# A minibinder for an Enterococcus N-acetyltransferase

Our target is the [ribosomal protein bS18]-alanine N-acetyltransferase from Enterococcus.

Target sequence: MKITSKHFFETTALATELHQVAENSYTYGSPWTVDQFIADIRNEQSEYLILEKAHIAGFLGYHQFLDEMEIFNLVVHTDEKHQGLGATLLKELFRVAEEDQMSQILLEVRVSNFSAQNLYLSHGFEIIARRKNYYQAPVEDALIMIKKVRPTLVK

Starting binder: MRIPLMFERYSPEEIEEKYIALARLLLELGKLSREEVEEFFRRAIRVMRKYYGEDYSFDFDPSKL

This is the structural model for those sequences.
């Protein structure tokens, strides 16, 4: 089992597989179409942590820009759940954030997604806001969560 | 003092092109609404000021997205 990046995959093939994993794993199916995954994969500010076994067992998609990261997808394949793979992906993101001198990591999560909220809370995220009707299909509020990364400072 | 890699690798002008490209993507993904574009750029400028100084400014017409 290894964590790789988007750069080891053909874009359309990767987008198709990520979409399939998300479709089968999120409560309401994939939030993005295959074409939206393609567009995101092609953007140079988008990065992916991809957990591979015989197939993609999970992935974390994020944007890294300026001194901030934003998580857009954290997905564990249905057959791989309850093995701590979500936490494994988050811890790798934290290592990258420290290496790249990021100030903070942001995310949105459905207010009804208590499992994801608890995962983030237990890894140092805190709720800072609520966005009304942020999600569609079905319509639902989002919680905005932040984790501050400790920068190296010289006094 | 260590700074984020983007500020070491790219000129301010290159970074400006990148946050324009990111805004376009976020609009396409439904993660940014048209009414939020101006705040998106204000936040980006605020961060740029942390690294380039308080006199940093960026003149961008959001209607061109």
């Amino acid at each position: 089992m290894k964590i790789t990046s988007k750069h080891f995959f053909e874009t359309t093939a990767l987008a198709t597989e990520l979409h399939q994993v998300a479709e089968n794993s999120y409560t309401y199916g994939s939030p993005w179409t295959v074409d939206q995954f393609i567009a995101d994969i092609r953007n140079e500010q988008s990065e992916y942590l991809i957990l591979e076994k015989a197939h993609i067992a999970g992935f974390l998609g994020y944007h890294q820009f300026l001194d901030e990261m934003e998580i857009f997808n954290l997905v564990v394949h249905t057959d791989e759940k309850h093995q701590g793979l979500g936490a494994t992906l988050l811890k790798e993101l934290f290592r990258v954030a420290e290496e790249d001198q990021m100030s903070q990591i942001l995310l949105e999560v459905r207010v009804s997604n208590f499992s994801a909220q608890n995962l983030y809370l237990s890894h140092g995220f805190e709720i800072i806001a609520r966005r009304k009707n942020y999600y569609q299909a079905p319509v639902e509020d989002a919680l905005i969560m932040i984790k501050k990364v400790r920068p190296t400072l010289v006094k | 003092m260590r700074i984020p890699l983007m500020f070491e690798r790219y000129s301010p002008e290159e970074i400006e092109e990148k946050y324009i490209a990111l805004a376009r993507l976020l609009l396409e993904l439904g993660k940014l609404s048209r009414e939020e574009v101006e705040e998106f750029f204000r936040r980006a400028i605020r961060v740029m000021r942390k690294y380039y100084g308080e006199d940093y400014s960026f003149d961008f017409d959001p209607s061109k997205l």

Every structure and ranking here comes from computed predictions of the interface, and no affinity has been measured.

## The binder's second helix

We begin with Y19E, L25Y and E36D, which together rank better than the starting design. In helix 2, Glu19 lies against the target's Phe65, as the tyrosine did. Tyr25 gives up the leucine's contact with the target's Ala39, but reaches His63 and offers its hydroxyl to Asp40. In helix 3, the shorter Asp36 loses a salt bridge to the target's Arg131. The new hydrogen bond may help, though no replacement is tested alone. We carry all three forward.

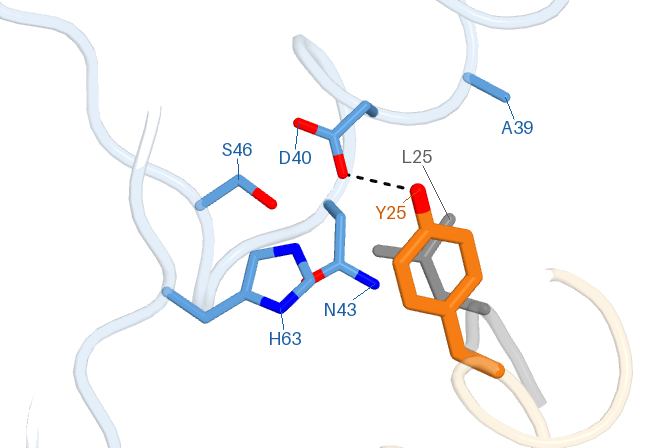
L25Y beside the target's Asp40, Asn43 and His63, with the old side chain gray, the new one orange and target residues blue. Only one of the repeated predictions is pictured each time, with dashes for its possible hydrogen bonds; a bond that most other predictions lack is treated as absent in the text.

## The N-terminal segment and the third helix

Trial 2 combines M1Q, R2G and R43V, and ranks far worse than the best design so far. The binder has no reliable placement, so we can only ask what is removed. Met1 merely grazed the target, but Arg2 hydrogen-bonded to the backbone of its Glu99, and Arg43 paired with its Glu68. Neither glycine nor valine can supply that charge or reach.

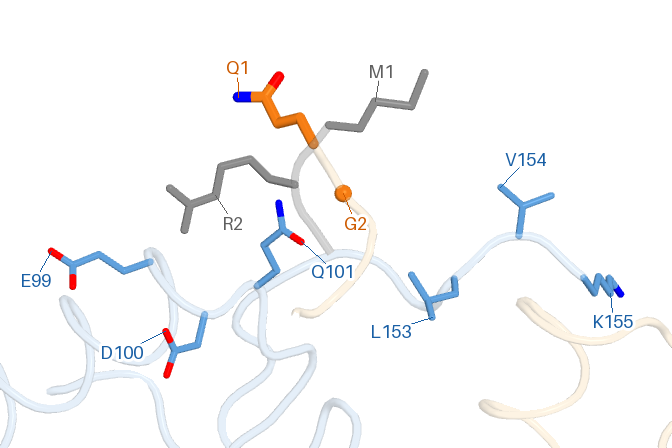
R2G and M1Q near the target's Glu99, Gln101 and Val154.

With M6L, F7W and L29N, trial 3 also ranks far worse and leaves the pose uncertain. Met6 and Phe7, in helix 1, covered the target's Phe65–Leu66 patch, while Leu29 rested against its Trp32. Reshaping one hydrophobic contact while making another polar may be too much.

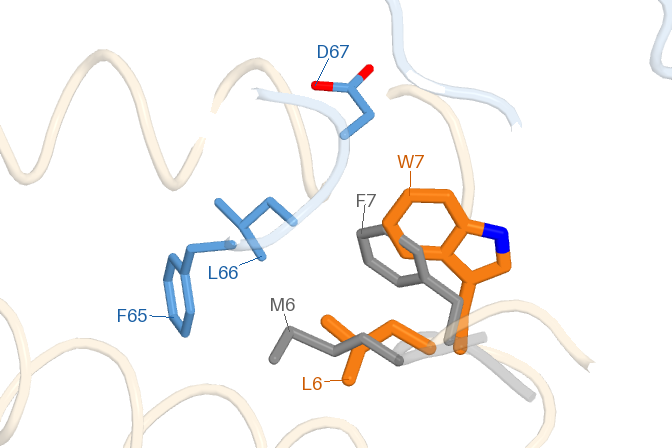
M6L and F7W near the target's Phe65 and Leu66, overlaid on the earlier pose.

Trial 4 tries I15L and K50Y. It ranks far worse, with no dependable model of the complex. The binder's Ile15 only skimmed the target, whereas Lys50 in helix 3 formed a salt bridge with the target's Asp67, which neutral tyrosine cannot maintain.

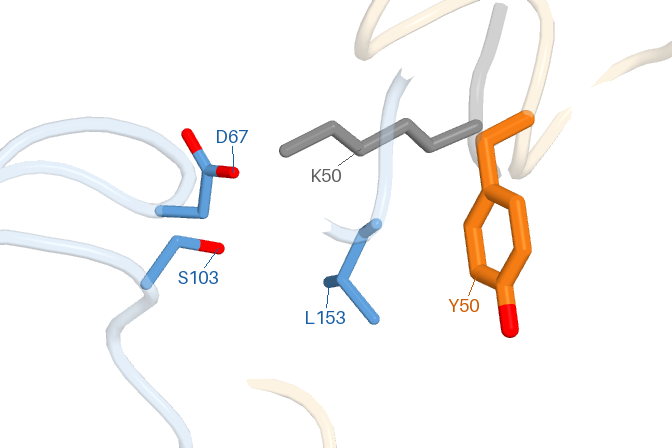
K50Y near the target's Asp67, Ser103 and Leu153.

At the same positions, I15Y and K50H rank far worse in trial 5, again without a settled pose. Histidine is shorter than lysine and mostly uncharged, so the lost bridge is a shared suspect. But the binder's position 15 changes both times too.

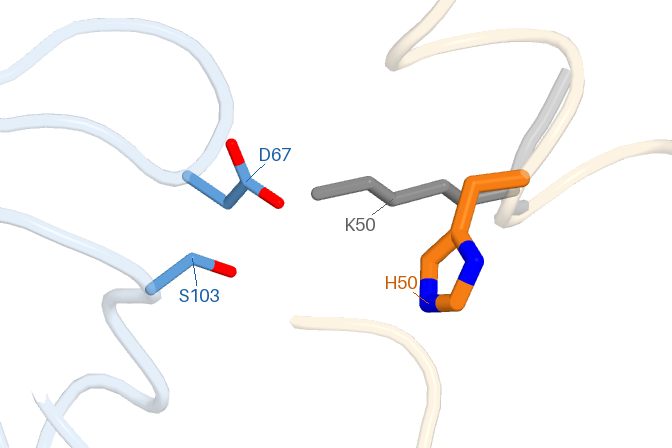
K50H near the target's Asp67 and Ser103, overlaid on the earlier pose.

## Around the target's His63 and Asp67

Trial 6, L22Y with Y25L, ranks better. The tyrosine effectively moves one turn along helix 2. Where Leu22 met only the target's Phe65, Tyr22 also reaches Gln45 and hydrogen-bonds to His63. The restored Leu25 trades the bond to the target's Asp40 for contact with Ala39, and the binder's Glu28 regains a backbone hydrogen bond to Gln36. A large ring seems better accommodated at 22, and this becomes the best design so far.

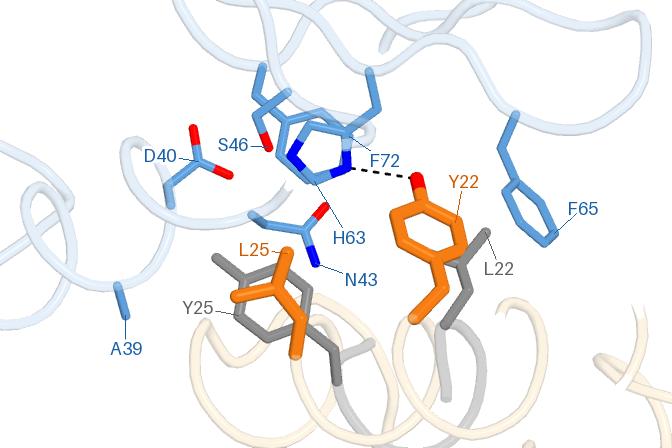
Y25L and L22Y near the target's Ala39, Asn43, His63 and Phe65.

P4K, L5D and L25M make trial 7 rank far worse. The binder's Pro4 nestled against the target's Asp67, Gln101 and Met102; lysine makes only glancing contact, and Asp5 finds no steady partner. Met25 keeps the target's Asn43 but loses Ala39. The whole binder shifts, perhaps because the rigid proline helped position it.

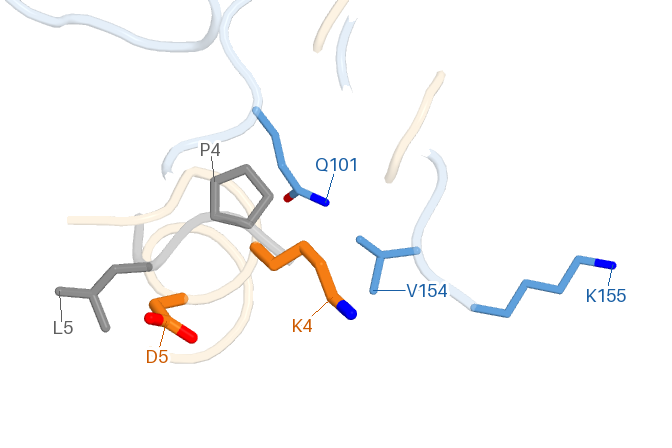
P4K and L5D near the target's Gln101 and Lys155, with the old binder overlaid on the new pose.

In trial 8, K18M, L25M and Y51M rank far worse. Methionine can reproduce neither Lys18's salt bridge with the target's Glu44 nor Tyr51's hydrogen bond to its Asp67. Met51 meets the target's Leu153 instead, and Met25 exchanges Ala39 for His63. These new contacts apparently do not repay the lost polar ones.

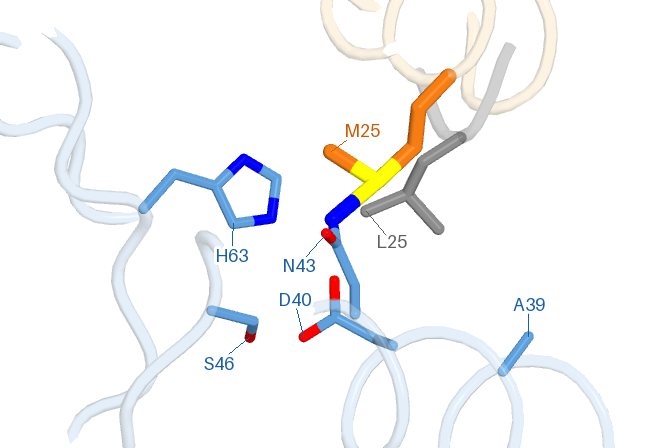
L25M near the target's Ala39, Asn43 and His63.

Trial 9 pairs I3H with K50N and ranks worse. His3 gains a backbone hydrogen bond to the target's Asp100, where isoleucine hardly engaged. Asn50 abandons the target's Asp67 for Thr152, and the binder's Pro4 loses Asp67 too. The setback is smaller than before, but again points toward a positive charge at 50.

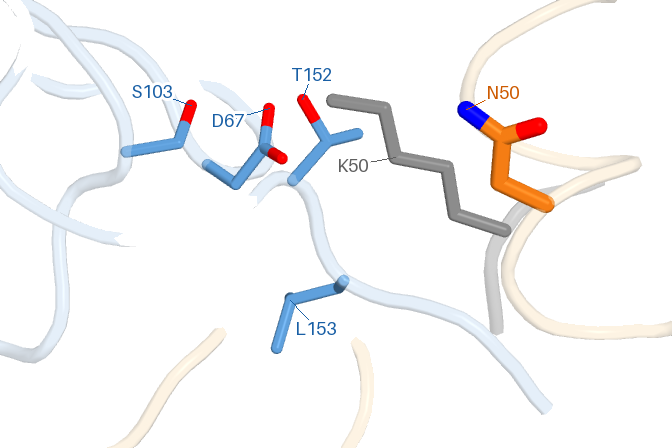
K50N near the target's Asp67 and Thr152.

## The end of helix 2 and the flanking charges

For L25I, L26G and D36K, in trial 10, the ranking is far worse. Ile25 loses the target's Ala39, and Gly26 loses its Phe72. The binder's Asp36, by now paired with the target's Arg131, becomes a lysine paired with Glu108. Glycine and beta-branched isoleucine both suit helices less well than leucine, which may unsettle helix 2.

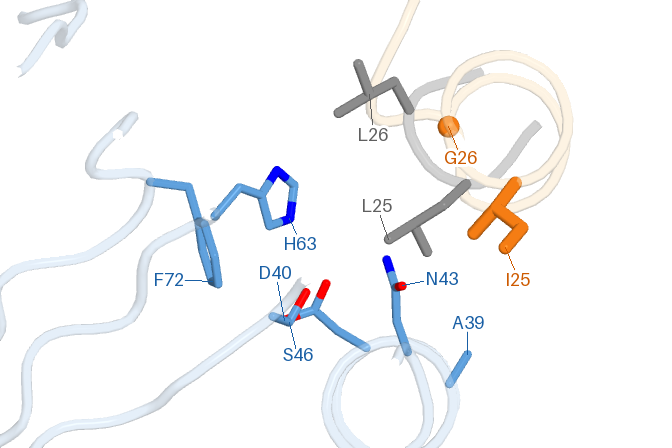
L25I and L26G near the target's Ala39, Asn43 and Phe72.

Trial 11 brings R2P, R43V and Y51W, and ranks far worse, with no trustworthy pose. The same binder arginines disappear as in trial 2, along with the hydroxyl that bonded to the target's Asp67. Any of these losses could matter.

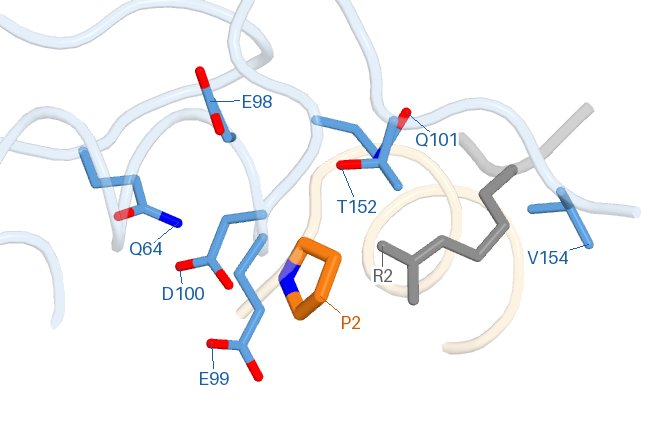
R2P near the target's Glu99 and Gln101, overlaid on the earlier pose.

Next come K18L, E28Q and L29V, and trial 12 ranks far worse. Gln28 preserves the backbone bond to the target's Gln36. Leu18, however, cannot form a salt bridge with its Glu44, and the shorter Val29 keeps Trp32 and Gln36 but no longer reaches Asp40. Those look like the costlier replacements.

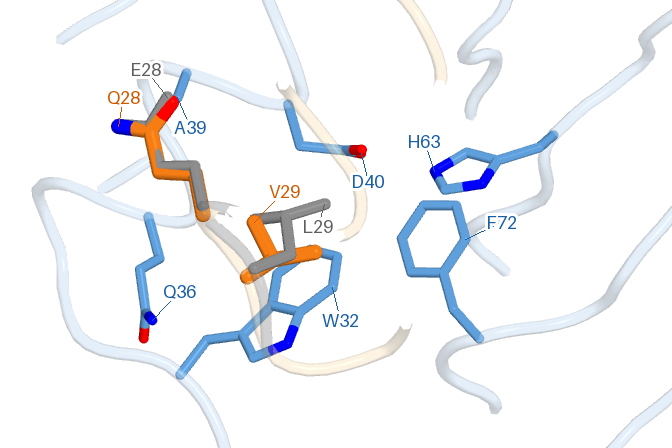
L29V and E28Q near the target's Trp32, Gln36 and Asp40.

F7Y, E19V and K31Y rank far worse in trial 13. Tyr7 and Val19 keep their predecessors' contacts with the target's Leu66 and Phe65. Tyr31, in the loop after helix 2, retains Phe72 and adds a hydrogen bond to Trp32. Locally, little explains the result, although the binder's Leu25, Glu28 and Leu29 each lose a contact.

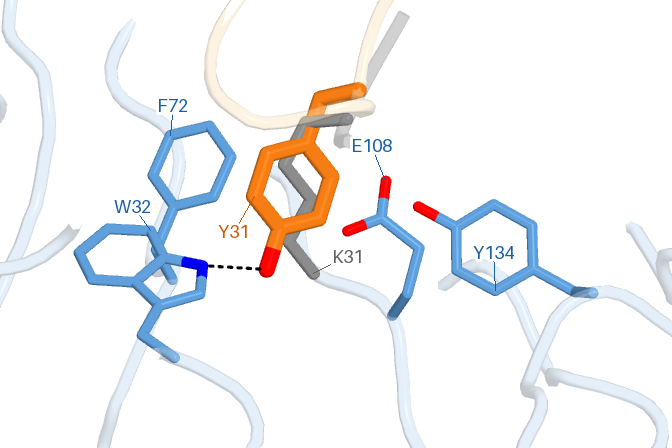
K31Y near the target's Trp32 and Phe72.

## Around the target's Glu99 and Leu66

Trial 14, with R2N, I3S and V47P, ranks far worse. Asn2 loses the arginine's hold on the target's Glu99 and Gln101, while Ser3 gains a backbone bond to Asp100. Pro47 still meets the target's Leu66, but proline tends to kink a helix. That may be why the pose moves and nearby Lys50 loses its salt bridge.

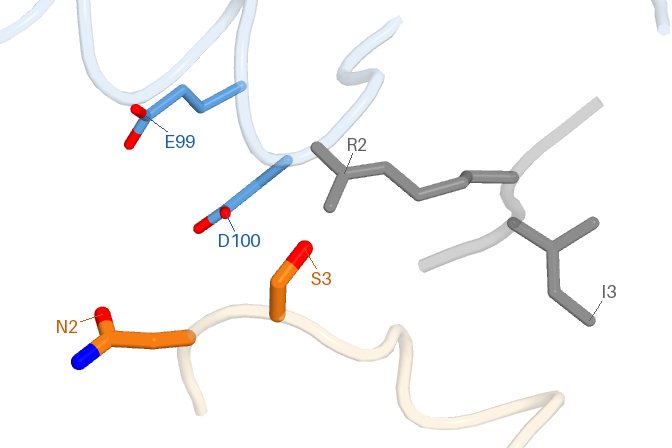
R2N and I3S near the target's Glu99 and Asp100, with the old binder overlaid on the new pose.

Combining R2A, I15F and E19V in trial 15 gives a far worse ranking. Ala2 keeps the target's Gln101 but cannot bond to Glu99, and Val19 stays against Phe65. The bulkier Phe15 presses on the target's Leu66 while the binder's Met6 loses it, which could reflect crowding.

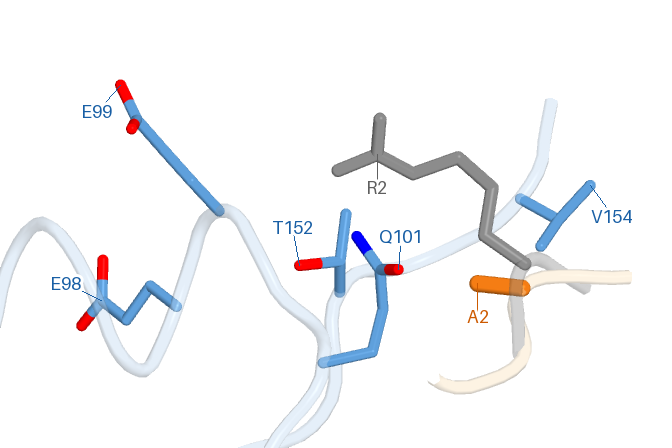
R2A near the target's Glu99 and Gln101.

Trial 16 makes F7A, E8R and L26S, and ranks better. Ala7 only brushes the target's Leu66, Ser26 lets go of Phe72, and position 8 has no steady target contact before or after. So where is the gain? Possibly in how the neighbors settle: the binder's Pro4 moves onto Leu66, Ile15 onto Phe65 and Lys18 onto Gln45, although Tyr22 loses its hydrogen bond. We keep all three replacements. Losing Phe72 at position 26 now looks an insufficient explanation for trial 10.

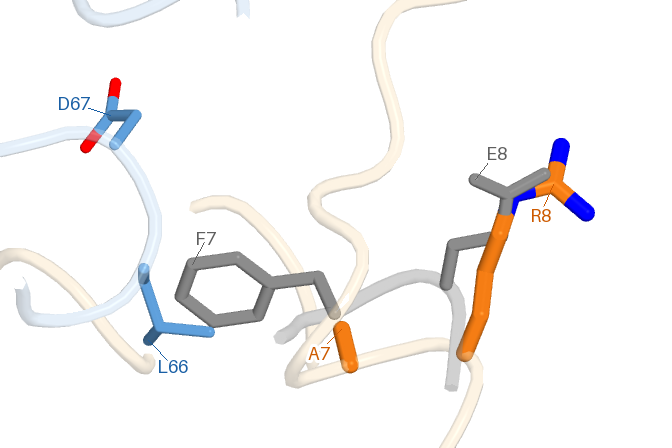
F7A and E8R near the target's Leu66 and Asp67.

In trial 17, A7F, E19F and K50E rank far worse, and the binder's placement is unresolved. Phe7 restores the earlier bulk. Phe19 cannot make the hydrogen bonds that Glu19 has acquired with the target's Gln45 and His63. Glu50 puts a negative charge where lysine paired with the target's Asp67 and Glu68, so repulsion is plausible.

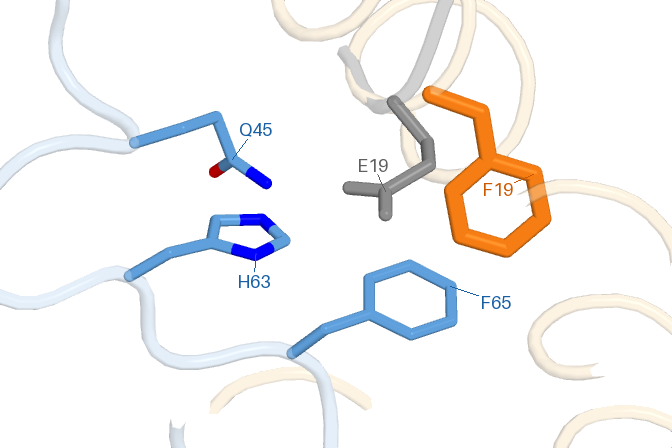
E19F near the target's Gln45, His63 and Phe65, overlaid on the earlier pose.

## The interface as a whole

The best design overall comes from trial 16. It carries F7A, E8R, Y19E, L22Y, L26S and E36D, has a confidently predicted interface, and ranks far better than the start.

Final binder: MRIPLMARRYSPEEIEEKEIAYARLSLELGKLSREDVEEFFRRAIRVMRKYYGEDYSFDFDPSKL

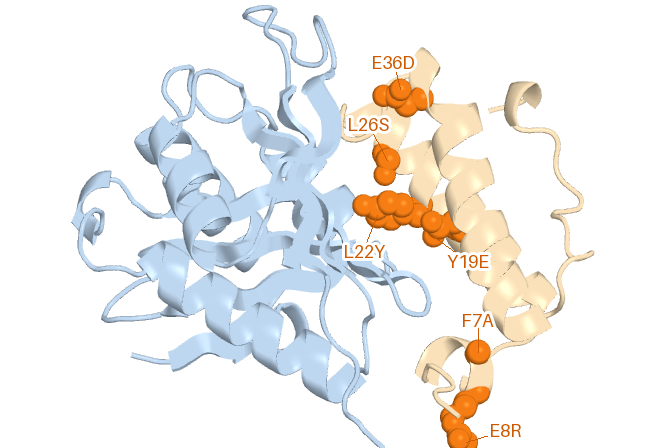
The final complex, with the target pale blue, the binder pale orange and side chains that differ from the start as orange spheres.

So what does this target want? Because replacements always come in groups, each preference is an inference. The predictions favor nonpolar cover for the target's Phe65 and Leu66, from the binder's Pro4, Met6, Ile15, Val47 and Met48. They favor positive charge along its acidic Asp67, Glu68 and Glu70, supplied by Arg43, Arg46 and Lys50, with Tyr51 hydrogen-bonding to Asp67.

Along helix 2, they favor lysine at 18 for the target's Glu44, glutamate at 19 and tyrosine at 22 for its Gln45 and His63, and leucines at 25 and 29 for its Ala39 and Trp32. At the edges, the binder's Arg2 lies against Gln101, Lys31 pairs with Asp40, and Asp36 with Arg131. Small side chains are tolerated at 7 and 26.

The predictions argue against giving up the basic residues at binder positions 2, 18, 43 and 50, making 19 hydrophobic, enlarging 15, or putting proline or glycine inside the helices.